Side-chain substitutions in a minibinder designed against dihydroneopterin aldolase

This site on a betaproteobacterial dihydroneopterin aldolase required a binder to cover largely nonpolar side chains spread over strands, a helical segment and proline-rich loops. Burying such a surface is favorable, but any polar group buried with it needs a partner to replace water.

Target sequence: MTSPLLIDPLLTHYRRIFLRGLCRTVRIGIHDFERAAAQRILFDIDMYVPLSDNTPQHDQIDEVVDYDFVRREVTRIIERGHIGLQETLCDAVLDALLAHPQVSAARVSTRKPDVYDDCEAVGVEAFKAKPMPPFLPTTPAP

Starting binder, 68 residues: SETERELARVRRELDRAVDRAEALWPEVMALDFGGRDSDEARRELEEAKEVARQRWRQAARLEEELAQ

Computed backbone of the complex, before any changes:
């Protein structure tokens, strides 16, 4: 968790949907050994969905954002071909999550656990939120 | 005309309220992501949105008058 346990202001208005340690083999990196073989990437992902849009009334999966959507989007992105930078991967996943109509904000962390023998991992992390939702009627008055 | 002048005034007030809401939104998000209290900024945001809604409805009435 990136916030204090007792209070996270986003959780007063949003539900956090998360994946921790999602592991994929990814063709990524600029070093010669990285271009020669794919490597493990670990993803930590948070999505923030307004409680008004993600509070089930009938205990049915179609009432909420499905975290299998996240797994599918990550797979689609890494299958596009070799990626140079972790920043490119992180941003692509962020943008894909935010394309979901119900997702208001997201955090994506990626890390390479196998690159250096003197640290546990090297990674990047980013947060992004959509612009303010429309609050006036979308069509002009007649 | 008098209706046209009032509509122009209402549109300027609408634009100011929208601009204020748009300026407050990133402040609310920055407080929330920083783990700080955003309640006052959220209250100000909702007040600006309500003023904008009121001016939007007023402009719609004036535009209808001018179309007649």
């Amino acid at each position: 968790m990136t916030s204090p346990l007792l209070i996270d202001p986003l959780l007063t208005h949003y539900r956090r949907i998360f994946l921790r340690g999602l592991c994929r083999t990814v063709r990524i990196g600029i070093h010669d050994f990285e271009r020669a073989a794919a490597q493990r990437i670990l993803f930590d992902i948070d999505m923030y969905v307004p409680l008004s849009d993600n509070t089930p009334q009938h205990d049915q999966i179609d009432e909420v954002v499905d975290y299998d959507f996240v797994r599918r989007e990550v797979t689609r992105i890494i299958e596009r071909g070799h990626i140079g930078l972790q920043e490119t991967l992180c941003d692509a996943v962020l943008d894909a999550l935010l394309a979901h109509p119900q997702v208001s904000a997201a955090r994506v962390s990626t890390r390479k656990p196998d690159v250096y023998d003197d640290c546990e991992a090297v990674g990047v992390e980013a947060f992004k939120a959509k612009p303010m939702p429309p609050f006036l009627p979308t069509t002009p008055a007649p | 005309s008098e209706t046209e002048r009032e509509l122009a005034r209402v549109r300027r007030e609408l634009d100011r309220a929208v601009d204020r809401a748009e300026a407050l939104w990133p402040e609310v998000m920055a407080l929330d992501f920083g783990g700080r209290d955003s309640d006052e900024a959220r209250r100000e945001l909702e007040e600006a949105k309500e003023v904008a809604r009121q001016r939007w409805r007023q402009a719609a009435r004036l535009e209808e008058e001018l179309a007649q």

All structures and all gains or losses in binding were computed, and none was checked by experiment. Each trial was made from, and compared with, the best design so far, called the parent.

Trial 1. M29W replaced a methionine in binder helix 1 that touched target Ala129, and R42E a helix 2 arginine lying against target His13. The modelled interface improved, and both substitutions were kept. Trp29 reached target Leu10, Tyr14, Tyr48, Ser104, Ala105, Phe127 and Ala129, while Glu42 hydrogen-bonded to His13. The broad indole probably buried more surface, although either change could have contributed.

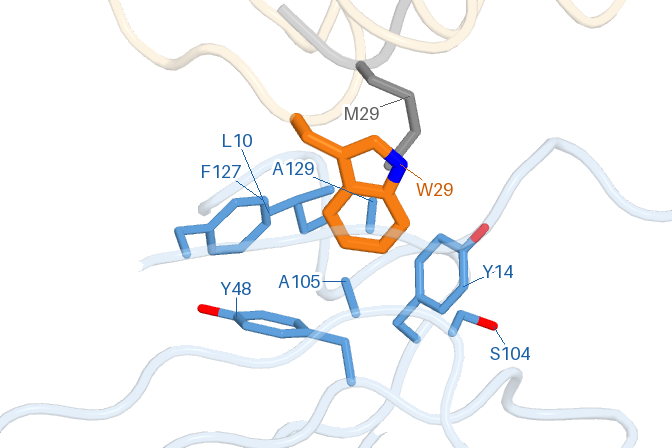
M29W is shown with the old side chain gray, the new one orange, and target residues including Leu10, Tyr48 and Ala129 blue. Each close-up shows one of several predicted models, with close polar atoms joined by dashes; only those that persist from model to model count as bonds in the text.

Trial 2. W25I removed a helix 1 tryptophan that lay along target Pro131, Met132 and Pro133 and hydrogen-bonded to the Lys130 backbone; V28W enlarged a valine grazing target Leu10. The predicted loss was large. No reliable pose emerged, perhaps because isoleucine lacked both ring and hydrogen-bond donor, or because Trp28 crowded the interface.

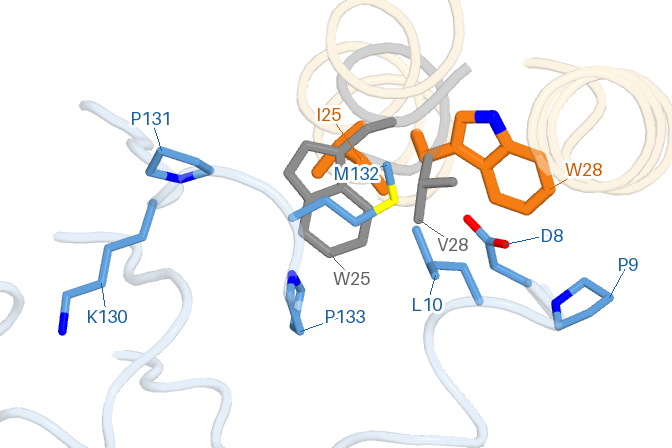
W25I and V28W are shown near target Leu10 and Lys130 through Pro133.

Trial 3. V28T altered the same valine, and R53Q a helix 2 arginine that brushed target Phe135 and Leu136. Predicted binding was essentially unchanged, and the parent was retained. Thr28 still grazed Leu10, and Gln53 hydrogen-bonded to the Phe135 backbone, possibly just replacing a bond to water.

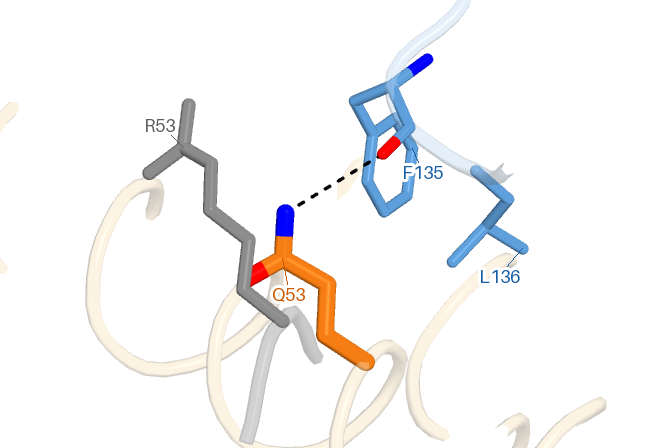
R53Q is shown beside target Phe135 and Leu136.

Trial 4. E22Y changed a helix 1 glutamate resting on target Met132, while W29M withdrew the indole from the patch around target Tyr48 and Ala129. The modelled interface deteriorated sharply. The binder could not be placed with confidence; reduced nonpolar coverage was a plausible cause, but Tyr22 may also have interfered.

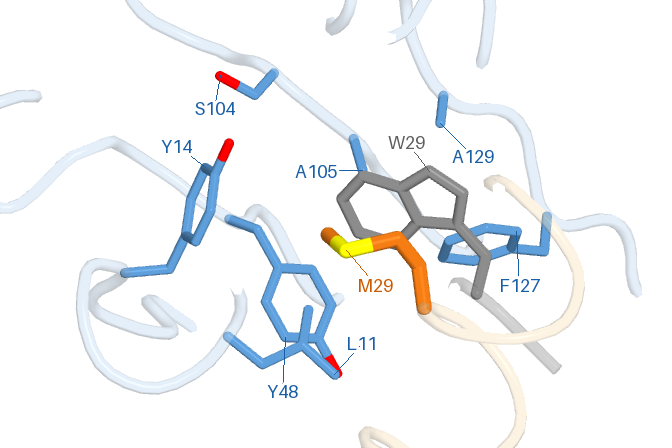
W29M is shown among target Tyr14, Tyr48, Phe127 and Ala129.

Trial 5. L14Q replaced a helix 1 leucine just reaching target Leu136, and K49S a helix 2 lysine lying against target Phe135. A large predicted loss followed, with no dependable pose. Lysine's methylene chain can cover an aromatic ring as serine cannot, though the polar Gln14 might also have destabilized the binder.

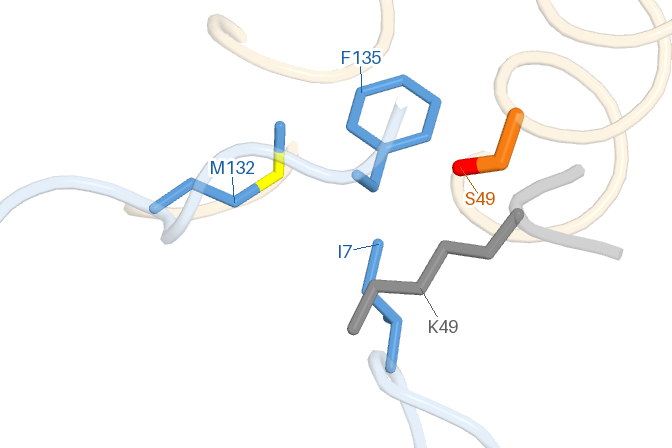
K49S is shown with target Ile7, Met132 and Phe135.

Trial 6. L14N changed the leucine near target Leu136, and E22A shortened the glutamate on target Met132. The modelled interface deteriorated. Asn14 kept a marginal contact, whereas Ala22 scarcely reached Met132, suggesting lost packing as one contributor.

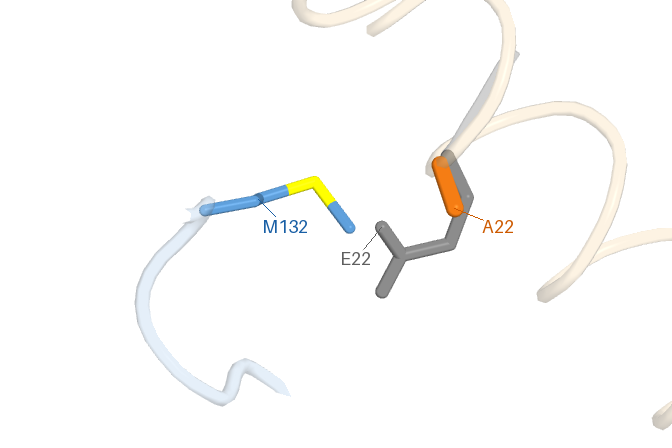
E22A is shown next to target Met132.

Trial 7. W25F replaced the tryptophan along target Lys130 to Pro133, and R53E reversed the charge beside target Phe135 and Leu136. The result was a large predicted loss and an uncertain pose. Phenylalanine could not donate the hydrogen bond to Lys130, but that effect was not separated from the charge reversal.

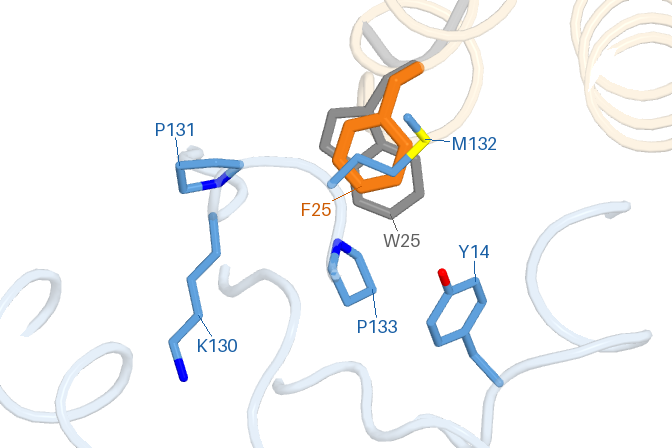
W25F is overlaid on the parent's pose beside target Tyr14 and Lys130 through Pro133.

Trial 8. W25Y exchanged the same loop-contacting tryptophan, and K49R the lysine on target Phe135. The modelled interface deteriorated greatly. Both substitutions were chemically conservative, and without a credible pose the contacts offered no explanation.

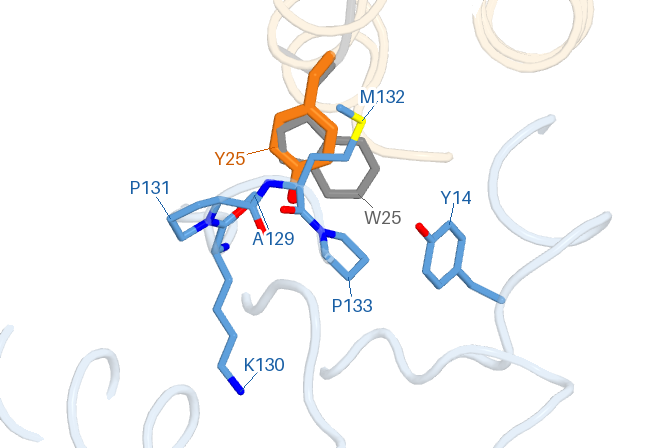
W25Y is overlaid on the parent's pose near target Ala129 through Pro133.

Trial 9. E22L and K49F put nonpolar side chains in place of the charged ones touching target Met132 and Phe135, respectively. The predicted loss was large, and the binder found no clear placement. Shape may have mattered more here than hydrophobicity.

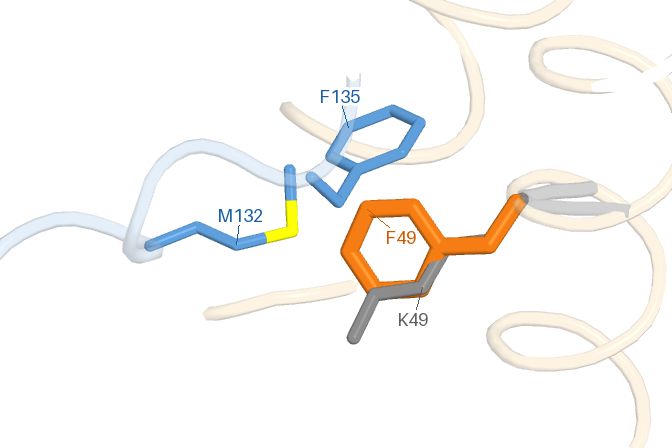
K49F is overlaid on the parent's pose with target Met132 and Phe135.

Trial 10. P26F in helix 1 and E46Y in helix 2 replaced residues with no consistent target contact. They gave a predicted gain and were carried forward. Phe26 met target Ala129 and Lys130, while Tyr46 lay against target Leu6, Ile7 and Asp8 and hydrogen-bonded to the Leu6 backbone. The pose shifted, bringing binder Trp25 onto Leu10 and Val28 onto Leu10 and Leu11, while binder Trp29 left Ser104 and Phe127 and Ala21 left Phe135. The wider footprint probably helped, and removing proline may have steadied the helix.

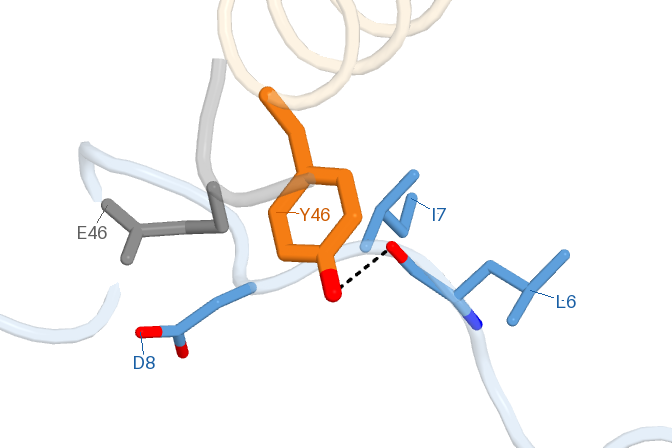
E46Y is shown beside target Leu6, Ile7 and Asp8.

Trial 11. A21F enlarged a helix 1 alanine touching target Met132, and K49F replaced the lysine on target Phe135. The modelled interface deteriorated severely, leaving no trustworthy pose. Either ring might have crowded this target loop.

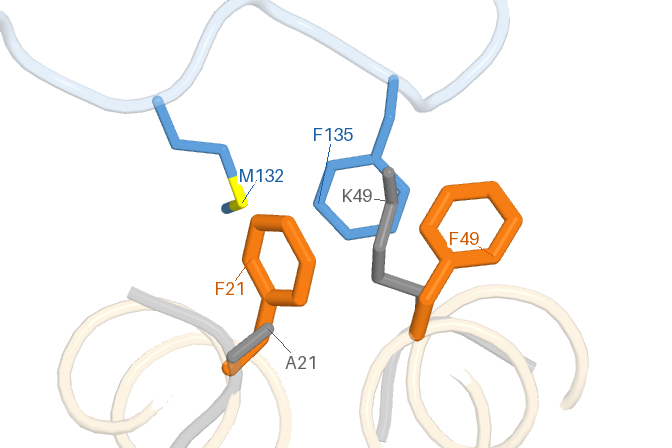
A21F and K49F are overlaid on the parent's pose near target Met132 and Phe135.

Trial 12. K49Y and R53F replaced two basic residues that both contacted target Phe135. A large predicted loss resulted, and the pose was unresolved. Rigid rings may have fitted less well than flexible chains, or the positive charge may have mattered.

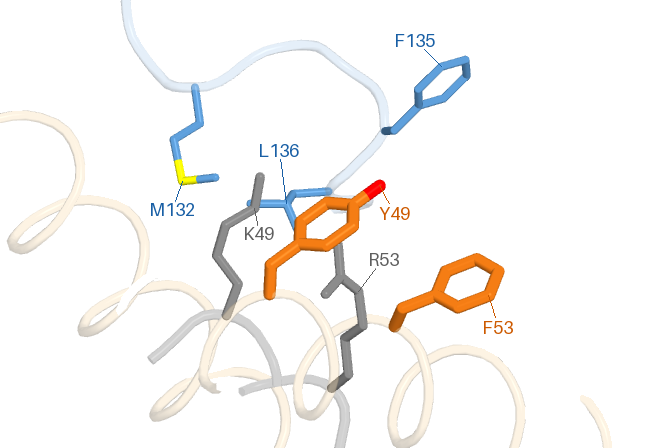
K49Y and R53F are shown with target Met132, Phe135 and Leu136.

Trial 13. F26L removed the ring on target Ala129 and Lys130, and R53Q changed the arginine on target Phe135. This produced a predicted loss. Leu26 only brushed Ala129, whereas Gln53 maintained its contact. Because R53Q had been tolerated in trial 3, lost packing at position 26 was the likelier cause.

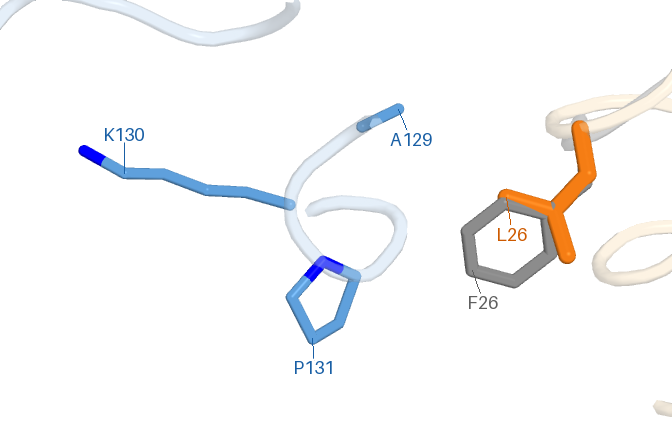
F26L is shown beside target Ala129, Lys130 and Pro131.

Trial 14. W25Y replaced the tryptophan contacting target Leu10 and Lys130 to Pro133; D32E lengthened a helix 1 aspartate that touched target Leu11 and hydrogen-bonded to Tyr48. The modelled interface improved, and this design became the parent. Tyr25 preserved the tryptophan's contacts, including the Lys130 backbone bond, and Glu32 kept the aspartate's while adding packing against Tyr48. Binder Glu42 gained contact with Leu10, and Tyr46 lost its bond to Leu6. Glutamate's extra reach plausibly helped. The tolerance of Tyr25 also cast suspicion on K49R in trial 8, although the parents differed.

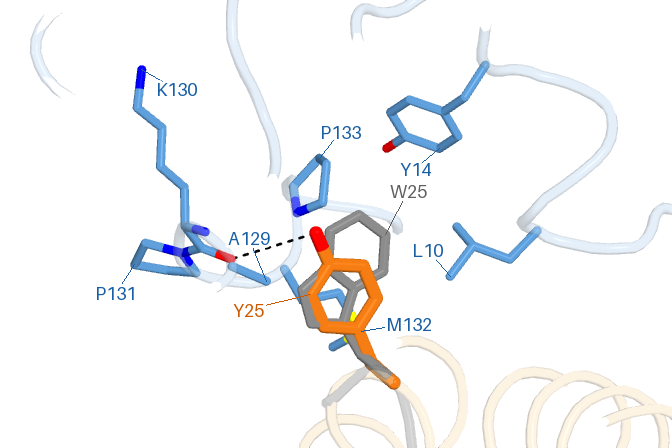
W25Y is shown with target Leu10, Tyr14 and Ala129 through Pro133.

Trial 15. E32M replaced the glutamate engaging target Leu11 and Tyr48, and R53P the arginine now skimming target Phe135 and Leu136. The predicted loss was large. Met32 retained only Leu11, and Pro53 touched Leu136. Binder Ala21 moved from Met132 to Phe135, Val28 lost Leu11, and Glu42 lost Leu10. Both the missing Tyr48 hydrogen bond and distortion of helix 2 by proline were plausible causes.

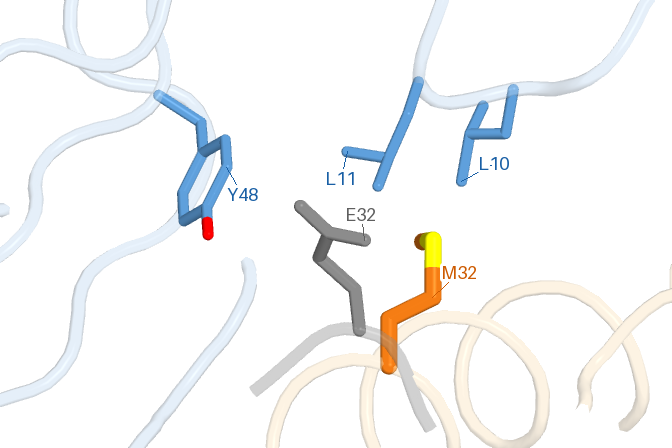
E32M is shown near target Leu10, Leu11 and Tyr48.

Trial 16. Y25Q removed the ring against target Leu10 and Lys130 to Pro133, and K49R changed the lysine on target Phe135. The modelled interface deteriorated sharply, with no convincing placement. Glutamine may have supplied too little packing surface, but Arg49 was again suspect.

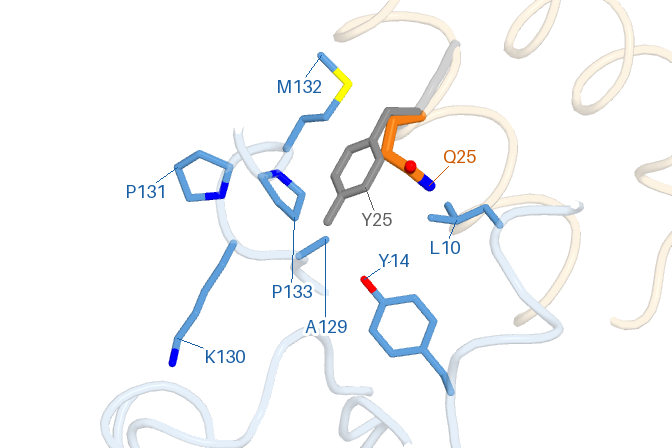
Y25Q is overlaid on the parent's pose beside target Leu10 and Ala129 through Pro133.

Trial 17. F26A truncated the residue on target Ala129 and Lys130, while W29F shrank the ring contacting target Leu10, Leu11, Tyr14, Tyr48, Ala105 and Ala129. The pair brought a large predicted loss. No reliable pose remained, probably because too much nonpolar coverage was removed at once.

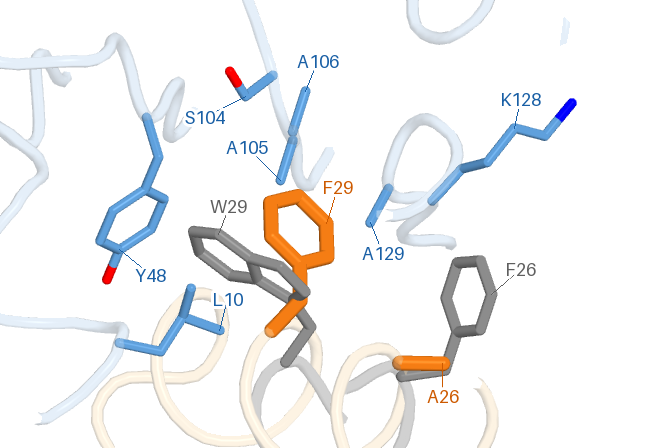
W29F and F26A are overlaid on the parent's pose near target Leu10, Tyr48, Ala105 and Ala129.

The best design came from trial 14 and carried W25Y, P26F, M29W, D32E, R42E and E46Y. Its interface was modelled with confidence and represented a large predicted gain over the start.

Final binder: SETERELARVRRELDRAVDRAEALYFEVWALEFGGRDSDEAERELYEAKEVARQRWRQAARLEEELAQ

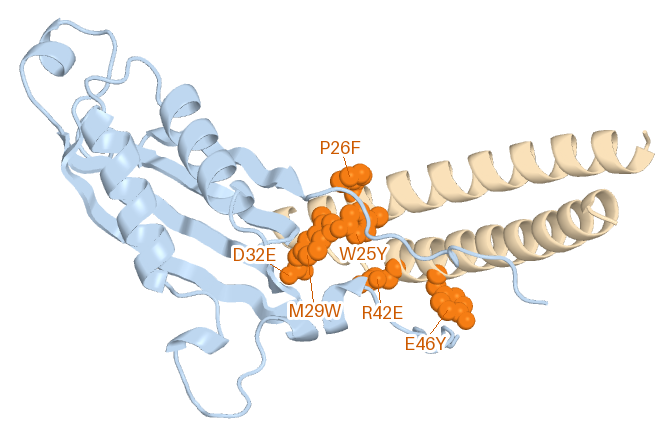
The final complex is shown with the target pale blue, the binder pale orange, and side chains differing from the start as orange spheres.

The predictions favored an aromatic face on binder helix 1. It comprised Trp29 over the patch around target Tyr48, Phe26 against target Ala129 and Lys130, and at position 25 a ring able to hydrogen-bond to the Lys130 backbone, either tyrosine or tryptophan. Acidic residues supplied further hydrogen bonds, binder Glu32 with Tyr48 and Glu42 with the backbone of Leu10 and Leu11. On helix 2, Tyr46 covered target Ile7 and the flexible Lys49 lay against target Phe135. Binder Phe33 and Trp56 also made broad contacts, with the strands and the loop around Pro137 respectively, but were never varied.

The predictions disfavored smaller side chains at binder positions 26 and 29, loss of the ring or donor at 25, and methionine at 32 combined with proline at 53. Every design that replaced binder Leu14, Glu22 or Lys49 also showed a predicted loss. Because substitutions were always paired, these preferences for individual positions remained inferences.